Designing a nanobody against a GreA/GreB elongation factor

The target is a GreA/GreB family elongation factor from Reinekea: MNNPEITISSYDFDLISDLLDKMKSTEELEKLSAELDRANVVALKDLPGNIVAINSTVSFIIETTQKAFTYKLVTPKPKLEDGGLSIMSPIGSAIIGLSEGQTIEWPMSKGETVTVKITNVNHAERAQKLA

The starting nanobody, numbered sequentially rather than by an antibody scheme, is: QVQLQESGGGLVQAGGSLRLSCAASGNINSLNVMGWYRQAPGKEREFVAGIEYGGSTLYADSVKGRFTISRDNAKNTVYLQMNSLKPEDTAVYYCAVGLIGLGELRKNPDYWGQGTQVTVSS

In silico complex, binder last:
């Protein structure tokens, strides 16, 4: 199954686009760029609270193993804080703009594709930023 | 199949420097995270440093300011510049690669190298 349409704030769109402009293209980065090109872009204040966004805390499950993860999605920084997941990491680039309950097929390793499900999104830090 | 090829280990006097490298090849997501662990005799393997594709880094407290991790994304190669080496840095150093994220690399890497010996003499 192909990846679903993503919803992204104009703020996140600009941030990720700037990051991509600084990087040498790879197959994975071309896929992210294509997803951004077809994304539903909304103003930051209009972004639904259940959408994976930069500075949101995201919980997800790899369904085949039932392993669960919780990380705060962030941009690359000289030093990554504990509990942070960079948007430029393998899973971070795959989940941006997805909503709670959505699944994607994600190539994990050795040609294997696994299903990743977004189980929770928390925007506490983003909400404080808007206020 | 993913292969990790380490190099750069050896014997060095205290206060000296070494540079380790590890090239990843095979069928691997290019946005991987890469890093280093080490294991001294009789001790548990411990995280040393990691770097993600976008340049964010994470260091163990014991090596901050002395070790610098870097990567060449085009070559899928990670480097560890080790300066001001101390006898307690003596260990087998292992390349590690992860596919989830940098924080997970510190906990559960997906792939391991064979290790390269670093020995720091007094």
């Amino acid at each position: 199954m192909n990846n679903p349409e993503i919803t992204i704030s104009s703020y996140d769109f600009d941030l990720i686009s700037d990051l991509l402009d600084k990087m040498k293209s790879t197959e994975e980065l071309e896929k992210l760029s294509a997803e951004l090109d077809r994304a539903n872009v909304v103003a930051l204040k209009d972004l639904p609270g259940n959408i994976v966004a930069i500075n949101s805390t995201v919980s997800f499950i790899i369904e085949t193993t039932q392993k669960a993860f919780t990380y705060k999605l962030v941009t690359p920084k000289p030093k990554l804080e504990d509990g942070g997941l960079s948007i430029m990491s393998p899973i971070g680039s795959a989940i941006i703009g997805l909503s709670e309950g959505q699944t994607i097929e994600w190539p994990m390793s050795k040609g294997e594709t696994v299903t990743v499900k977004i189980t929770n999104v928390n925007h506490a830090e983003r909400a404080q930023k808007l206020a | 199949q993913v292969q990790l090829q380490e190099s750069g280990g050896g014997l060095v006097q205290a206060g000296g420097s070494l540079r380790l490298s590890c090239a990843a090849s095979g069928n691997i997501n290019s946005l991987n995270v890469m890093g280093w662990y080490r294991q001294a005799p009789g001790k548990e393997r411990e995280f040393v440093a990691g770097i993600e594709y976008g340049g964010s880094t994470l260091y163990a407290d014991s090596v901050k300011g002395r070790f610098t991790i870097s990567r060449d994304n085009a070559k899928n190669t990670v480097y560890l510049q080790m300066n001001s080496l101390k006898p307690e840095d003596t260990a087998v150093y292992y390349c590690a690669v992860g596919l989830i994220g940098l924080g997970e690399l510190r906990k559960n890497p997906d792939y391991w190298g064979q290790g390269t010996q670093v020995t720091v003499s007094s």

All structures and binding outcomes here are computed, not measured.

What happens with N29S and S30R in the binder's CDR1 loop and L99P in CDR3? Predicted binding is greatly reduced, and the starting design remains the reference. In that design, Asn29 and Ser30 contact target Glu28, Ser30 also hydrogen-bonds to target Thr26, and Leu99 rests on target Met108 and Ser109. The mutant cannot be placed reliably, and no single mutation can be blamed.

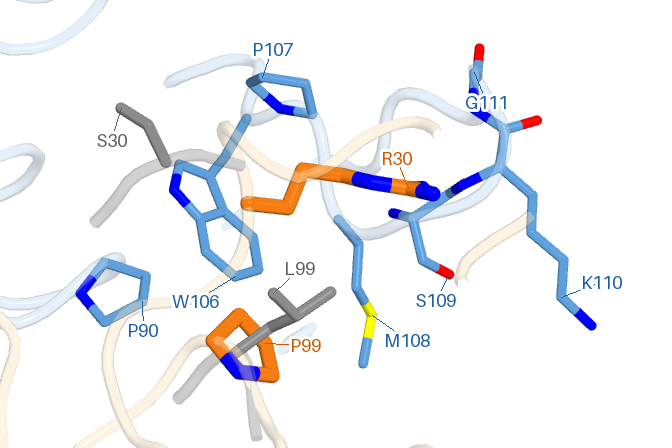
S30R and L99P are overlaid on the reference pose near target Trp106 and Met108, with old side chains gray, new ones orange and target residues blue. These views use one predicted model apiece and draw its polar contacts as dashes; the description keeps to bonds found in a majority of the models.

Does R106K in CDR3 make a difference? Predicted binding is essentially unchanged, and the reference keeps Arg106. Both side chains form a salt bridge with target Asp82, suggesting that either positive group serves.

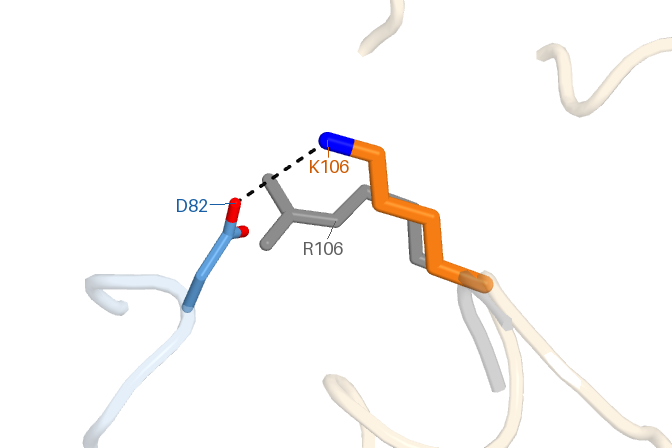
R106K is shown beside target Asp82.

How do L58Q in CDR2 and G103V in CDR3 fare? The modelled interaction gets stronger, and this mutant becomes the reference. Both old residues only graze the target. Gln58 now lies against target Leu80 and hydrogen-bonds to its backbone and to Asp82, while Val103 supplies a nonpolar side chain against target Tyr71 and Asp82. Together these gains seem to outweigh losses elsewhere, including a hydrogen bond from binder Glu104 to target Tyr71.

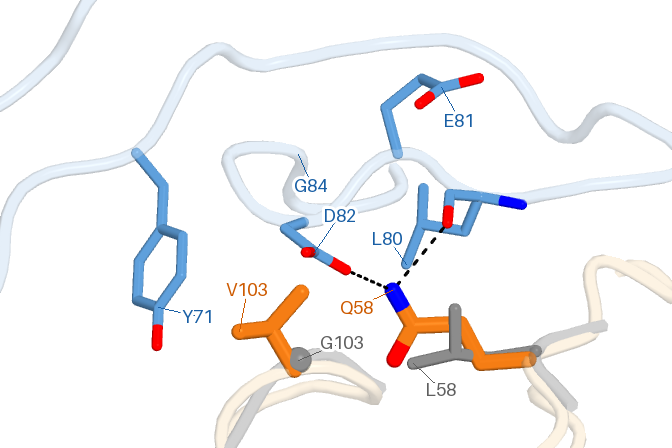
L58Q and G103V are shown with target Tyr71, Leu80 and Asp82.

What about L31Y in CDR1 with L99S and I100Y in CDR3? The combination is expected to hurt badly and is dropped. In the reference, Leu31 meets target Glu28 and Leu29, Leu99 meets target Met108, and Ile100 meets target Phe69 and Ile91. Altering the size and polarity of all three may disrupt this packing, but the mutant has no trustworthy pose to inspect.

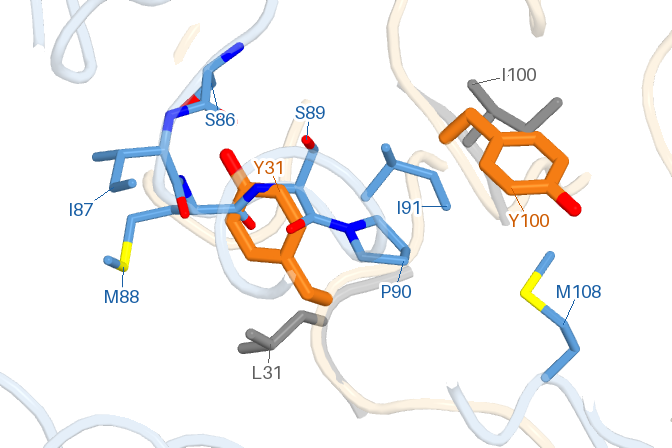
L31Y and I100Y are overlaid on the reference pose near target Pro90 and Ile91.

What does L99Y do alone? Predicted binding is reduced, so Leu99 stays. Tyrosine lies against target Met108 as leucine does, and binder Tyr53 even gains a hydrogen bond to the backbone of target Lys24. The contacts do not explain the decline.

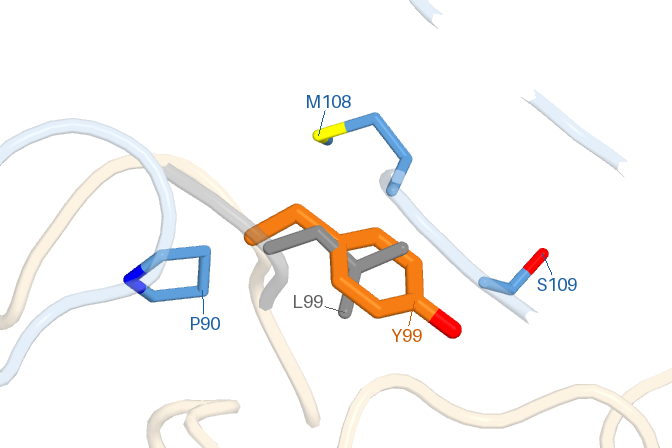
L99Y is shown with target Pro90, Met108 and Ser109.

What follows from Y53A in CDR2 with G98W and N108W in CDR3? The modelled interaction gets much weaker, and the reference stands. Alanine removes the ring that covers target Met23 and Leu29, while bulky tryptophans replace residues that hardly reach the target. Lost packing or crowding could be responsible, though no dependable pose emerges.

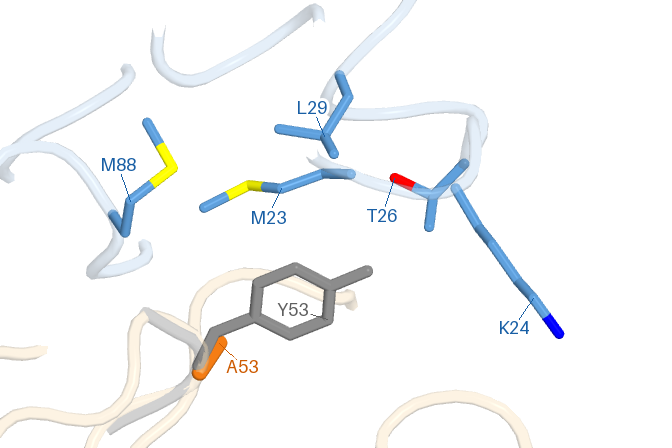
Y53A is overlaid on the reference pose near target Met23 and Leu29.

How does the binder respond to E52Y in CDR2 and G98N in CDR3? Predicted binding falls sharply, and neither is kept. Glu52 hydrogen-bonds to target Ser86 in the reference, and Gly98 just brushes target Pro90. A ring may fit poorly at that polar contact, or the loop may need glycine's flexibility, but the mutant's placement is too uncertain to tell.

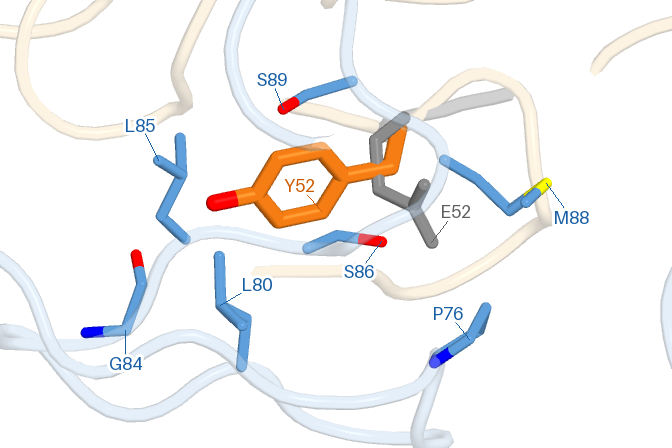
E52Y is overlaid on the reference pose near target Leu80 and Ser86.

What if L31Y is paired with I100T? This is expected to hurt greatly, and the reference is retained. The binder shifts, Tyr31 finds no stable contact to replace leucine's packing, and Ser30 loses its hydrogen bonds to target Thr26 and Glu28. Thr100 reaches target Phe60, Phe69 and Tyr71 but gives up isoleucine's hydrogen bonds to target Ser89 and Ile91. A small polar residue may suit these aromatic neighbors poorly, though its effect cannot be separated from that of L31Y.

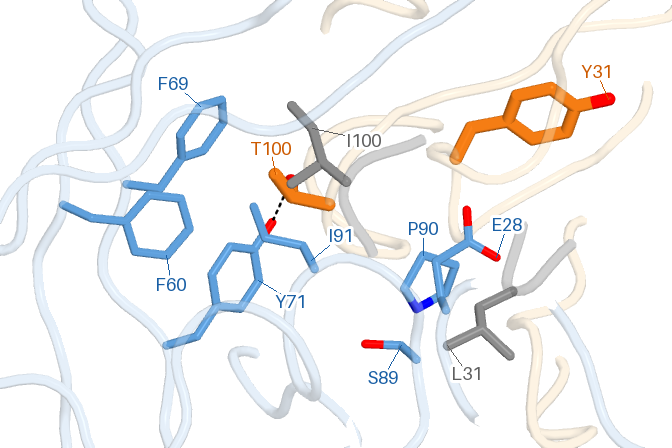
L31Y and I100T are shown with target Glu28, Phe60, Phe69 and Tyr71.

And L99P with I100F in CDR3? Predicted binding is improved, making this the new reference. Pro99 keeps the contact with target Met108. Phe100 gives up the backbone hydrogen bonds but extends its packing beyond target Phe69 and Ile91 to Phe60, Tyr71, Trp106 and Met108. A nonpolar ring plausibly fills this hydrophobic pocket better, although proline may contribute by shaping the loop. The binder also shifts, losing CDR1 contacts with target Thr26 and Glu28 while its N-terminus reaches target Ser109 and Lys110.

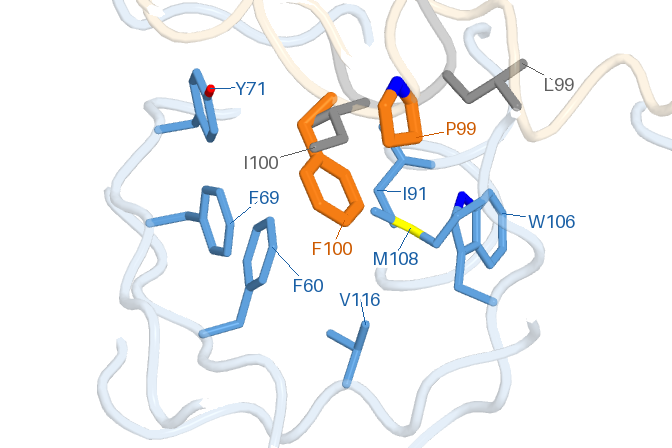
L99P and I100F are shown with target Phe60, Phe69, Trp106 and Met108.

Where do N29S in CDR1 and G54V and T57Y in CDR2 lead? The modelled interaction strengthens, and all three join the reference. Gly54 and Thr57 scarcely touch the target, whereas Val54 meets the nonpolar target Met88. Tyr57 lies along target Pro78 and Lys79 and pairs its backbone with those of Pro78 and Leu80. Ser29 stays against target Trp106 and Pro107, as asparagine does, so the fuller CDR2 contact is a likely but unproven cause.

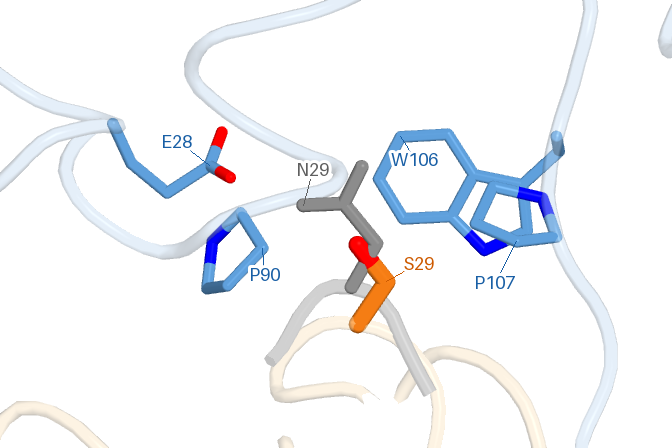
N29S is shown with target Trp106 and Pro107.

What is the effect of Y57H in CDR2 with G101D in CDR3? Predicted binding is greatly reduced, and both are discarded. Histidine offers target Pro78 and Lys79 a smaller ring, and aspartate adds bulk and charge where the Gly101 backbone hydrogen-bonds to target Tyr71. Either could matter, as the mutant yields no reliable arrangement.

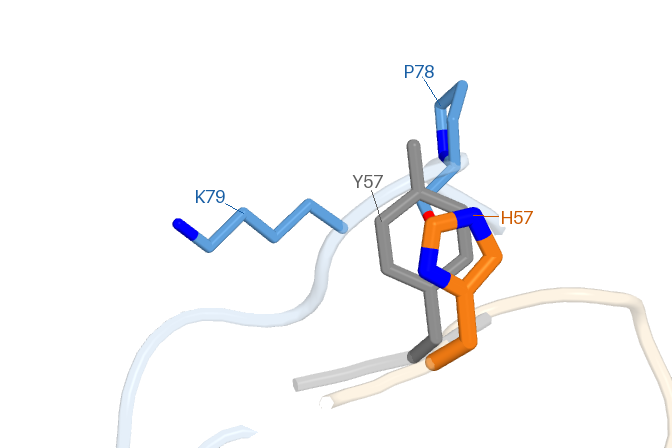
Y57H is overlaid on the reference pose beside target Pro78 and Lys79.

Does I28A in CDR1 change anything? It is expected to help and is carried forward. Binder Ile28 presses against target Glu28, whereas alanine only skims that residue and Pro90. Removing a large hydrophobic group from beside a charge may be favorable, but no substantial new contact explains the gain.

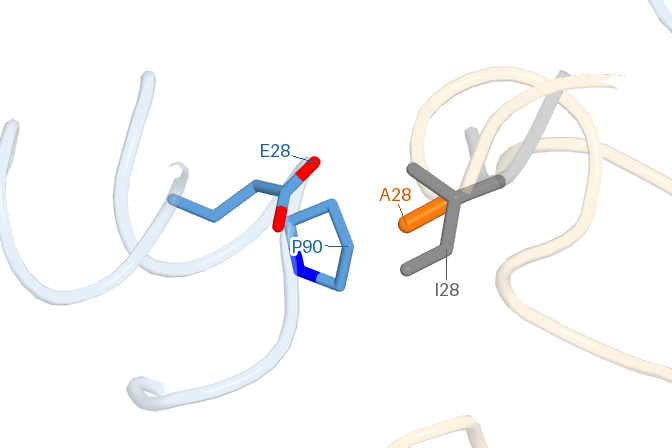
I28A is shown with target Glu28 and Pro90.

How about Y57E in CDR2 with G98W in CDR3? The modelled interaction weakens greatly, so the reference holds. Glu57 preserves the backbone hydrogen bonds but loses the ring's packing against target Pro78 and Lys79. Trp98 finds no lasting partner, and binder Val2 loses its hold on target Ser109. The ring may matter beyond the backbone pairing, or tryptophan may disturb the loop.

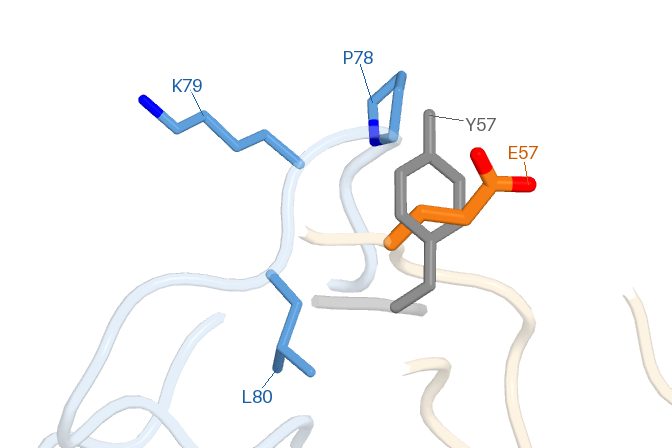
Y57E is shown with target Pro78, Lys79 and Leu80.

What comes of L102F and N108I in CDR3? Predicted binding is reduced, and neither is adopted. Phe102 meets target Leu80 just as leucine does, and Ile108 loses asparagine's faint contact with target Lys67. Elsewhere, hydrogen bonds form with target Tyr71 while one to target Ser109 disappears, leaving no clear explanation.

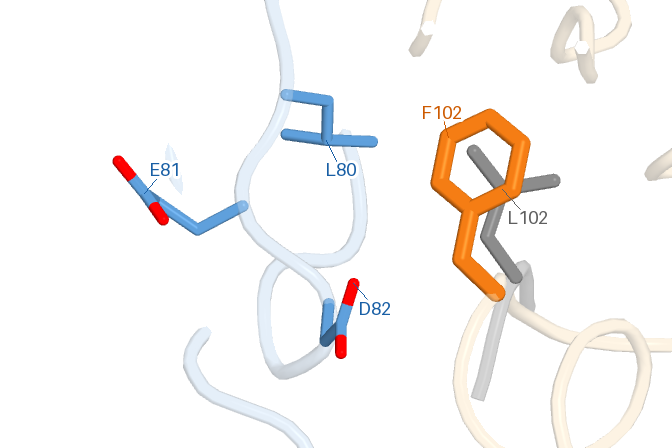
L102F is shown with target Leu80, Glu81 and Asp82.

What do P99F and F100E in CDR3 do? They are expected to hurt severely and are not kept. In the reference, Pro99 touches target Met108 and Phe100 occupies the hydrophobic pocket. Burying a charged glutamate there would probably be costly, although the mutant has no credible pose and P99F may share the blame.

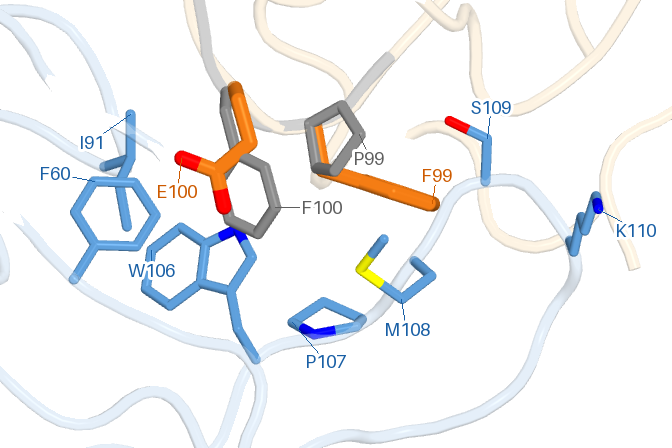
P99F and F100E are overlaid on the reference pose near target Phe60, Ile91, Trp106 and Met108.

The best design, with predicted binding greatly improved over the start, carries I28A, N29S, G54V, T57Y, L58Q, L99P, I100F and G103V: QVQLQESGGGLVQAGGSLRLSCAASGNASSLNVMGWYRQAPGKEREFVAGIEYVGSYQYADSVKGRFTISRDNAKNTVYLQMNSLKPEDTAVYYCAVGPFGLVELRKNPDYWGQGTQVTVSS

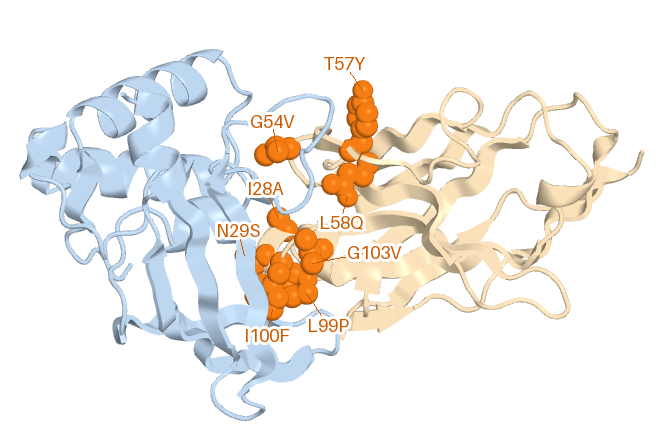
The final complex is shown with the target pale blue, the binder pale orange and the mutated side chains as orange spheres.

The predictions favor a nonpolar aromatic ring at binder position 100, set among target Phe60, Phe69, Ile91, Trp106, Met108 and Val116. Around it they favor modest nonpolar residues, with Pro99 on target Met108, Leu102 on target Leu80 and Val103 on target Tyr71. In CDR2, the preferred design holds the target loop around Leu80 through the ring and backbone of Tyr57 and the hydrogen bonds of Gln58, supported by polar Glu52 at target Ser86 and nonpolar Val54 at target Met88. In CDR1, it has small residues at binder positions 28 to 30.

The predictions disfavor tyrosine at binder position 99. They also disfavor mutants with polar or charged residues at 100, tyrosine at 31, or replacements for Tyr57, Gly98 or Gly101, though these warnings rest on combined mutations and are less certain for any one position.